# Mutating a minibinder against excisionase

The target was excisionase from Bacillota: MDNGVLAYRALLEKRKEKAPFWEKNVLTVEEAAEYTGIGRTKIRQIIMKGDCPFAVTNGVQVCVIRDKFIDYLDKQFRI

The starting minibinder was: SRIDMRLLNKIFEIMSYAENNFEYLKSPGGRREFIRMINKAKRTLEELKRRGASKMDVAVASEEIEDMEDILAAL

Predicted structure:
């Protein structure tokens, strides 16, 4: 287990009055992967299928709109 | 477009290969082959750009290639 990752997460918990990255609505693909447990490459494959409602880009970086991504996932796994 | 999707899929296949063959990639021969694959992915990205692929497609492909380079650096 990477102690740097643990220290980073502990710092985020100490800043609870600020929006932790898992409470903010605009995530990087890396943050979305960490939040959901879905791999970065899989998230990118979903995005490249087109007409994705939860991804935006400025031409350099891909960002995931968390609430829309969770809604997408809920629809994919409803029974 | 269908051609753009095919080019994007070629890039993603390289990452799948790397994930499935990681121990081989640690060997000198495997590392050399992976460098060649990354260069092929970069040429594919340039083709996507020349074809006028969407900003999203270019960004997705570019980030996947960055992940490949991170793997190479960790070998």
């Amino acid at each position: 287990m990477d102690n740097g990752v643990l220290a980073y997460r502990a710092l985020l918990e100490k800043r609870k009055e600020k929006a932790p990255f898992w409470e903010k609505n605009v995530l990087t693909v890396e943050e979305a992967a960490e939040y959901t447990g879905i791999g970065r490459t899989k998230i990118r494959q979903i995005i490249m299928k087109g007409d994705c409602p939860f991804a935006v880009t400025n031409g350099v970086q891909v960002c995931v709109i968390r609430d829309k991504f969770i809604d997408y996932l809920d629809k994919q796994f409803r029974i | 477009s269908r051609i753009d999707m095919r080019l994007l899929n070629k890039i993603f296949e390289i990452m799948s290969y790397a994930e499935n063959n990681f121990e081989y990639l640690k060997s000198p021969g495997g590392r050399r082959e992976f460098i060649r694959m990354i260069n092929k992915a970069k040429r594919t990205l340039e083709e996507l750009k020349r074809r006028g692929a969407s900003k999203m497609d270019v960004a997705v492909a570019s980030e996947e290639i960055e992940d490949m380079e991170d793997i190479l650096a960790a070998l």

Every structure here was computed, and every outcome came from comparing predicted interfaces rather than from measurement.

## Step 1: I65V

Binder I65, on helix 3, had no steady contact with the target. Predicted binding after I65V deteriorated sharply, so the starting design remained the reference, the best so far. The variant could not be placed confidently on the target. No interface contact explains this, though the shorter side chain may have loosened the binder's own packing.

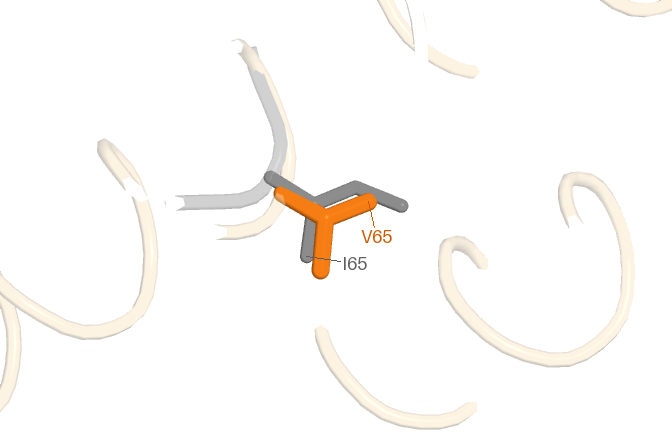
I65V laid onto the reference pose, with the old side chain gray and the new one orange; target residues, elsewhere blue, are too distant to appear. Dashes in these pictures mark polar contacts in a single prediction; a bond that most other predictions lack is treated as absent in the text.

## Step 2: N9K/E19D/D67N

On binder helix 1, N9 grazed target M48 and E19 grazed T41, while D67 on helix 3 formed salt bridges with target R40 and R44. The N9K/E19D/D67N variant's predicted binding was far weaker than the reference's. No reliable pose emerged. Removing a negative charge beside two arginines is the likeliest cause, although D67N was not isolated.

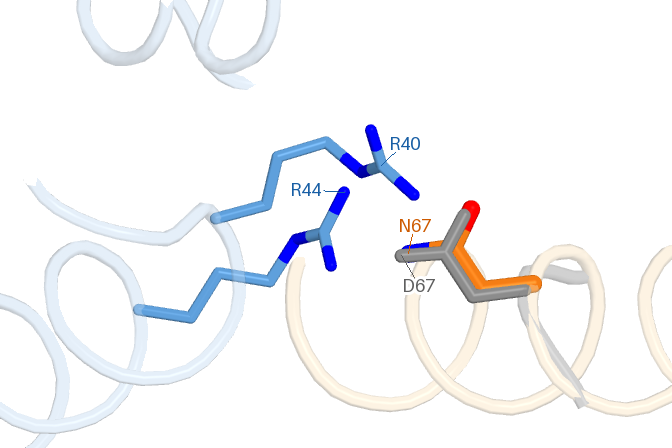
D67N laid onto the reference pose, beside target R40 and R44.

## Step 3: F12A/V60F/D67E

Binder F12, on helix 1, lay against target T41, R44, Q45 and M48. On helix 3, V60 touched target R44 and D67 paired with both arginines. Given F12A/V60F/D67E, the binder was expected to bind much less strongly. Its placement was uncertain. Alanine removes a broad contact surface, phenylalanine may crowd R44, and glutamate extends the charge's reach; any could have contributed.

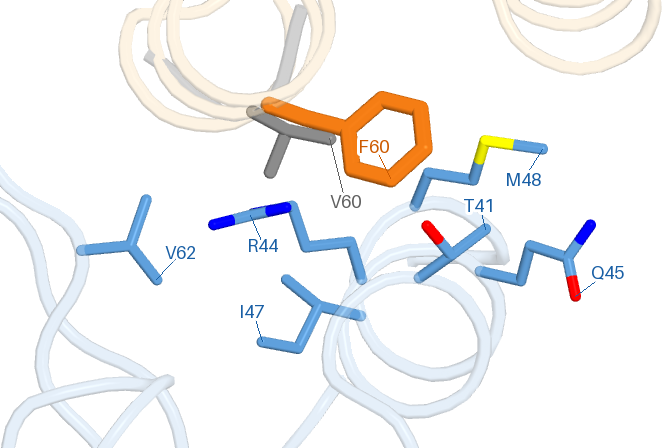
V60F superposed on the reference pose, near target R44, I47, M48 and V62.

## Step 4: E63R/E64Q

Both glutamates, on binder helix 3, formed salt bridges with target R44. E63 also hydrogen-bonded to the backbone of target V62, and E64 to T41. With E63R/E64Q in place, the target was predicted to be engaged far worse than by the reference. There was no dependable pose, plausibly because R44 lost two acidic partners and faced another arginine.

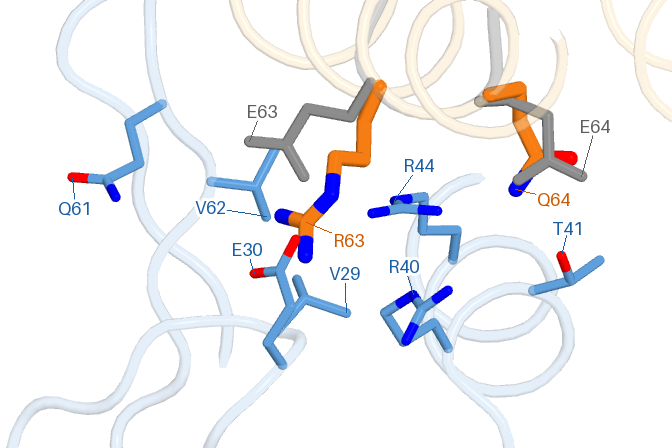
E63R/E64Q laid onto the reference pose, with target R40, T41, R44 and V62.

## Step 5: L8M/D67Y

Binder L8, on helix 1, rested on target M48, and D67 bridged target R40 and R44. Modelled binding after L8M/D67Y deteriorated, and the binding mode was unresolved. Methionine keeps position 8 hydrophobic, so suspicion falls more on the bulky, uncharged tyrosine, which cannot replace the salt bridges.

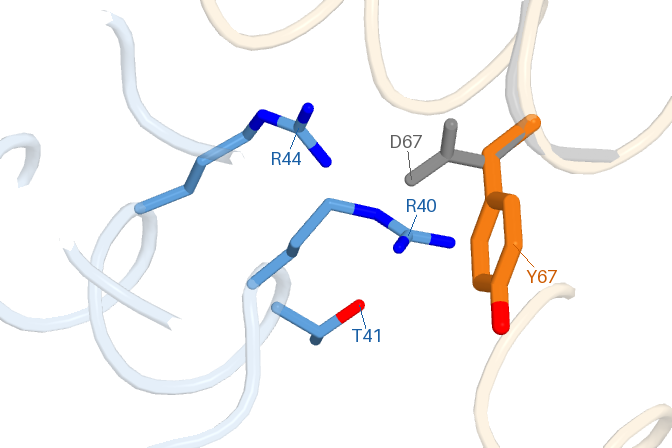
D67Y superposed on the reference pose, beside target R40, T41 and R44.

## Step 6: M5L/A59N/V60A

Binder M5, on helix 1, contacted target M48. On helix 3, A59 brushed target T57, V60 and V62, and the binder's own V60 leaned on target R44. For the M5L/A59N/V60A variant, computed binding was much weaker than the reference's. No trustworthy pose resulted. Reduced hydrophobic contact, or a polar amide beside the target's valines, could account for the loss.

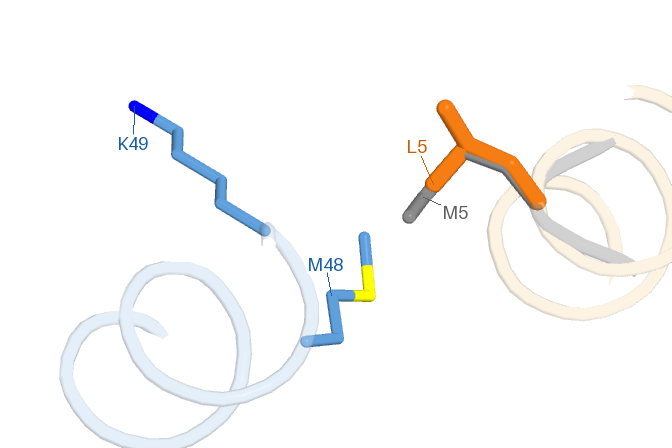
M5L laid onto the reference pose, near target M48 and K49.

## Step 7: F12I/M56I

Binder F12 covered the target helix from T41 to M48, while M56, on helix 3, nestled among target I47, A55, V56, T57 and V62. Carrying F12I/M56I, the binder was predicted to bind far less strongly. It had no well-defined position. Isoleucine branches near the backbone and probably mimics neither a flat ring nor a flexible methionine, though the two effects cannot be separated.

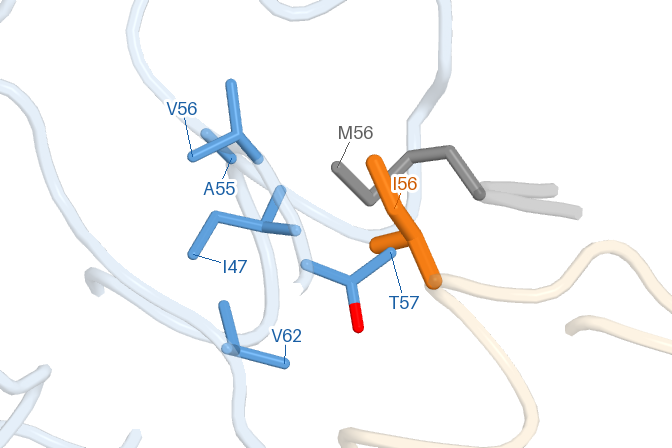
M56I among target I47, A55, V56, T57 and V62.

## Step 8: L8M/F12K/E63S

Binder L8 and F12 shared target M48, and E63 held both target R44 and the V62 backbone. With L8M/F12K/E63S in place, modelled engagement was far poorer than the reference's. The new contacts could not be established. Adding a lysine and removing an acid near R44 probably made the binder less complementary to this basic patch.

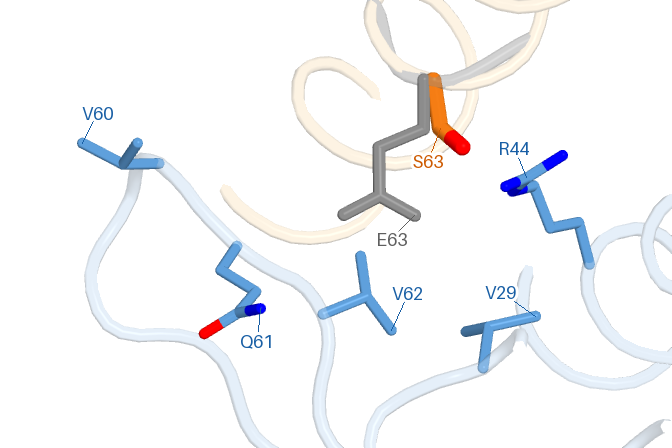
E63S superposed on the reference pose, with target R44, Q61 and V62.

## Step 9: K55N/E63I/D67Y

Along binder helix 3, K55 skimmed target T57, E63 paired with target R44, and D67 with R40 and R44. Predicted binding after K55N/E63I/D67Y fell steeply, with no convincing pose, leaving the starting design as the reference. Losing both carboxylates seems a likelier cause than changing the peripheral lysine.

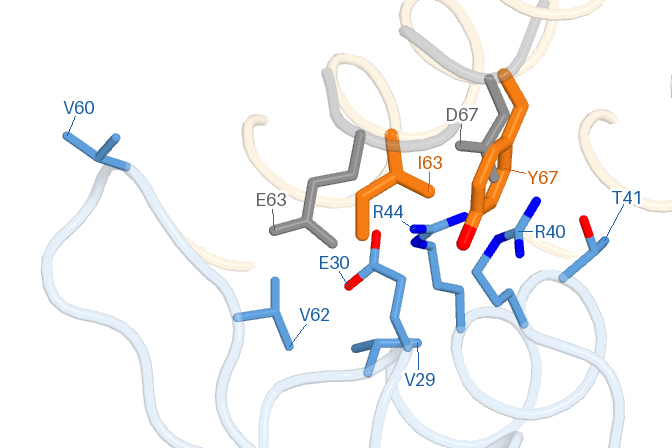
E63I/D67Y laid onto the reference pose, near target R40, R44 and V62.

## Step 10: S16E/F22H/K55S

S16 and F22, on binder helix 1, made no persistent target contact, and K55 only just reached target T57. The S16E/F22H/K55S variant's predicted binding was stronger than the reference's, and it became the new reference.

E16 and H22 also lacked steady contacts, while S55 lightly touched target T57 and G59. The contacts hardly explain the gain. A more negative binder may suit the target's arginines, but no single mutation can be credited.

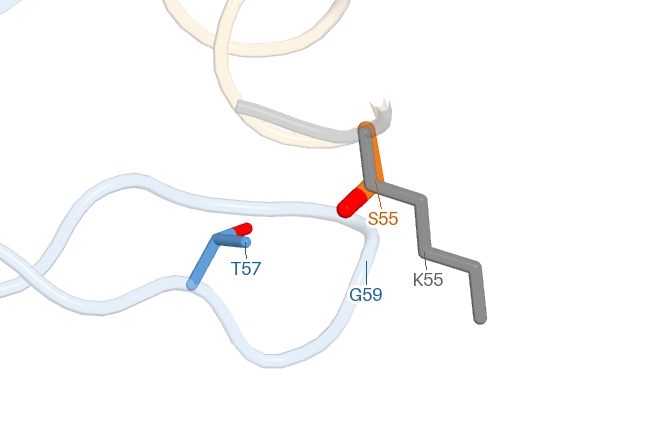
K55S beside target T57 and G59.

## Step 11: E64P

Binder E64 hydrogen-bonded to target T41 and formed a salt bridge with R44. Given E64P, the binder was expected to bind much less strongly than the reference. It could not be positioned reliably. Beyond removing the carboxylate, proline lacks a backbone amide hydrogen and probably distorted helix 3, which carried much of the interface.

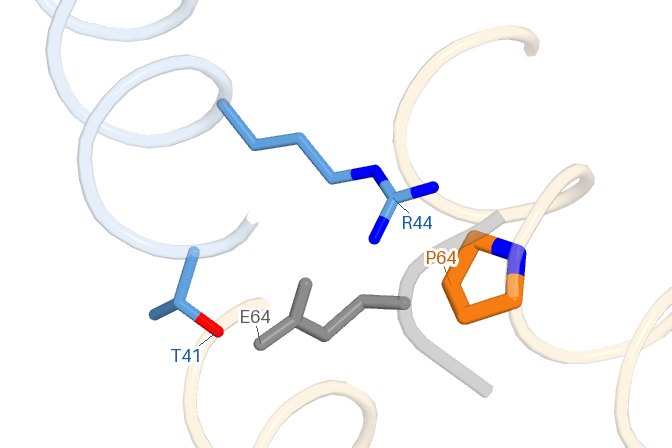
E64P beside target T41 and R44.

## Step 12: A59V/E64T

In the reference, binder A59 sat against target V60, and E64 still held target T41 and R44. With A59V/E64T in place, the target was predicted to be engaged better, and both mutations were carried forward.

V59 spread across the target loop at G59, V60 and Q61, whereas T64 only grazed R44. Binder E16 and E19 gained hydrogen bonds to target Q45 and T41, respectively, and E63 stopped packing against R44 but kept its salt bridge. Fuller loop coverage and the new hydrogen bonds may explain the gain. Neither mutation was isolated, but E64 was dispensable in this setting.

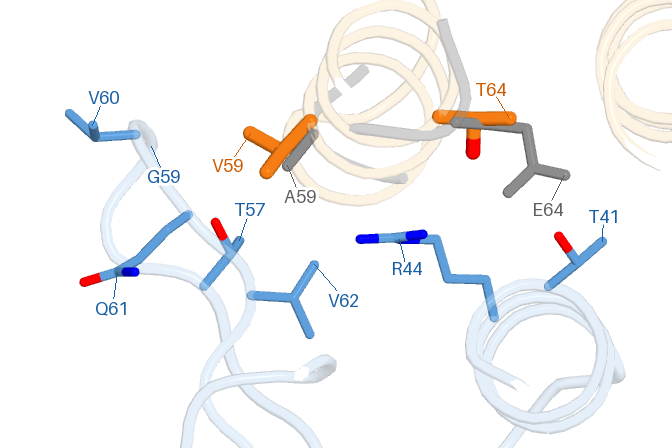
A59V/E64T with target T41, R44, G59, V60 and Q61.

## Step 13: F12N/E63S

Binder F12 now lay on target R44, Q45 and M48. E63 paired with target R44, contacted Q61 and V62, and hydrogen-bonded to the V62 backbone. Computed binding after F12N/E63S deteriorated greatly, leaving no credible pose. As in step 8, the two positions changed together; small polar residues presumably replaced neither the ring's surface nor the glutamate's reach and charge.

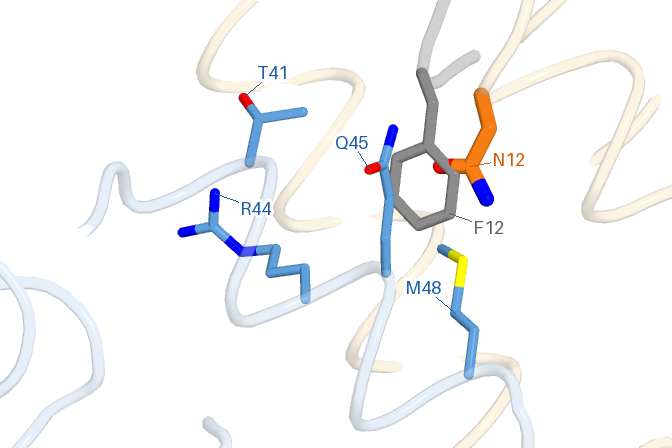
F12N beside target T41, R44, Q45 and M48.

## Step 14: E63I/D67E

Binder E63 linked target R44 to the V62 backbone, while D67 lay against target R40 and paired with both arginines. For the E63I/D67E variant, predicted binding was far weaker than the reference's. Its pose was uncertain. Isoleucine's side chain can make neither of E63's polar interactions, which may be explanation enough, though the longer acid at 67 could also fit poorly.

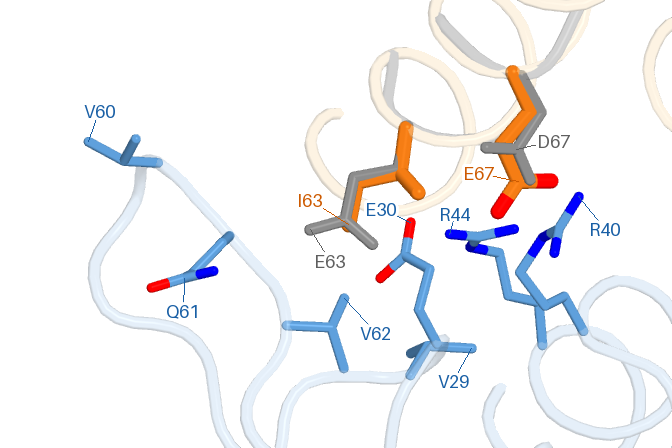
E63I/D67E laid onto the reference pose, with target E30, R40, R44 and V62.

## Step 15: E16S/V60M/T64I

Binder E16 hydrogen-bonded to target Q45, binder V60 contacted target R44 and M48, and T64 brushed R44. Carrying E16S/V60M/T64I, the binder was predicted to bind less strongly, so the reference stood.

S16 only skimmed target T41 and Q45, while M60 added a contact with I47 and I64 settled against R44. The extra hydrophobic contact may not have repaid the lost hydrogen bond, or the larger side chains may have crowded R44.

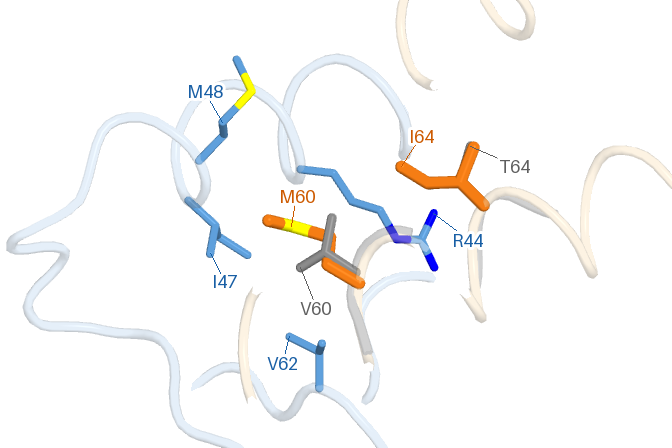
V60M/T64I with target R44, I47, M48 and V62.

## Step 16: D57M

D57, on binder helix 3, rested against target M48. With D57M in place, modelled engagement was better than the reference's, and the mutation was kept.

M57 contacted the same methionine, while binder F12 gave up its contact there. This lone mutation accounts for the gain, probably because a flexible nonpolar side chain suits M48 better than a carboxylate, which is costly to shield from water.

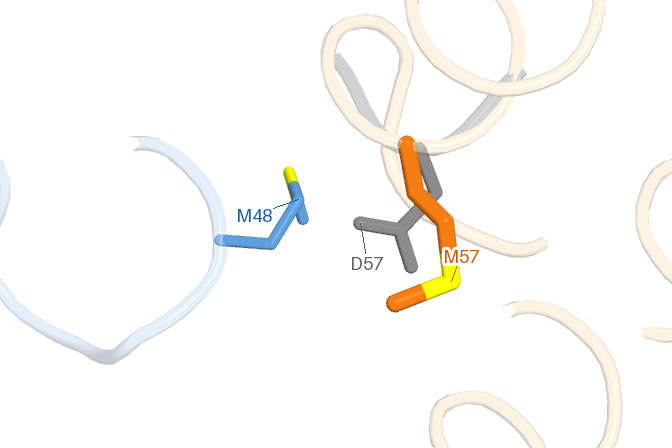
D57M beside target M48.

## The resulting design and what the target wants

The best design overall carried S16E/F22H/K55S/D57M/A59V/E64T and was predicted to bind far better than the start, with a confidently modelled interface.

Its sequence was: SRIDMRLLNKIFEIMEYAENNHEYLKSPGGRREFIRMINKAKRTLEELKRRGASSMMVVVASETIEDMEDILAAL

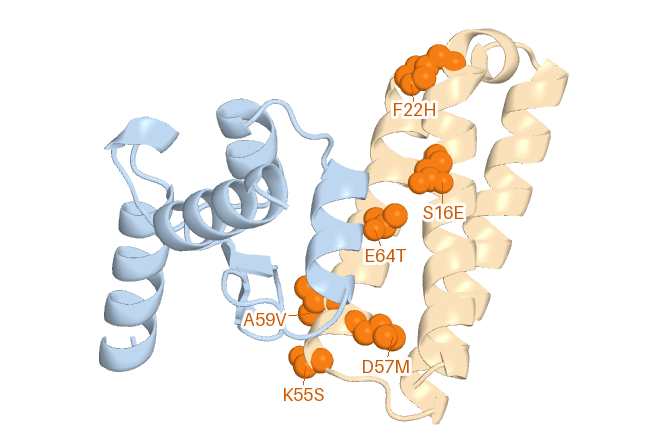
The whole final complex, with the target pale blue, the binder pale orange and side chains that differ from the start as orange spheres.

The predictions favored acids facing the target's arginines: binder E63 reaching R44 and the V62 backbone, and D67 bridging R40 and R44 despite the like charge of nearby target E30. On helix 1, E16 and E19 supplied hydrogen bonds to target Q45 and T41.

Around these, they favored nonpolar side chains of suitable shape. Binder M56 fitted against target I47, A55 to T57 and V62, while M5, L8 and M57 gathered around target M48. Binder V59 covered the target's G59 to Q61 loop, binder V60 met R44 and M48, and aromatic F12 lay over R44 and Q45.

They disfavored proline at binder position 64 and shortening I65 to valine, even though I65 made no steady target contact. Every variant that replaced binder F12, M56, V60, E63 or D67 also fared worse. Those mutations always came in combination, so their individual costs are uncertain, but the predictions favor keeping all five residues.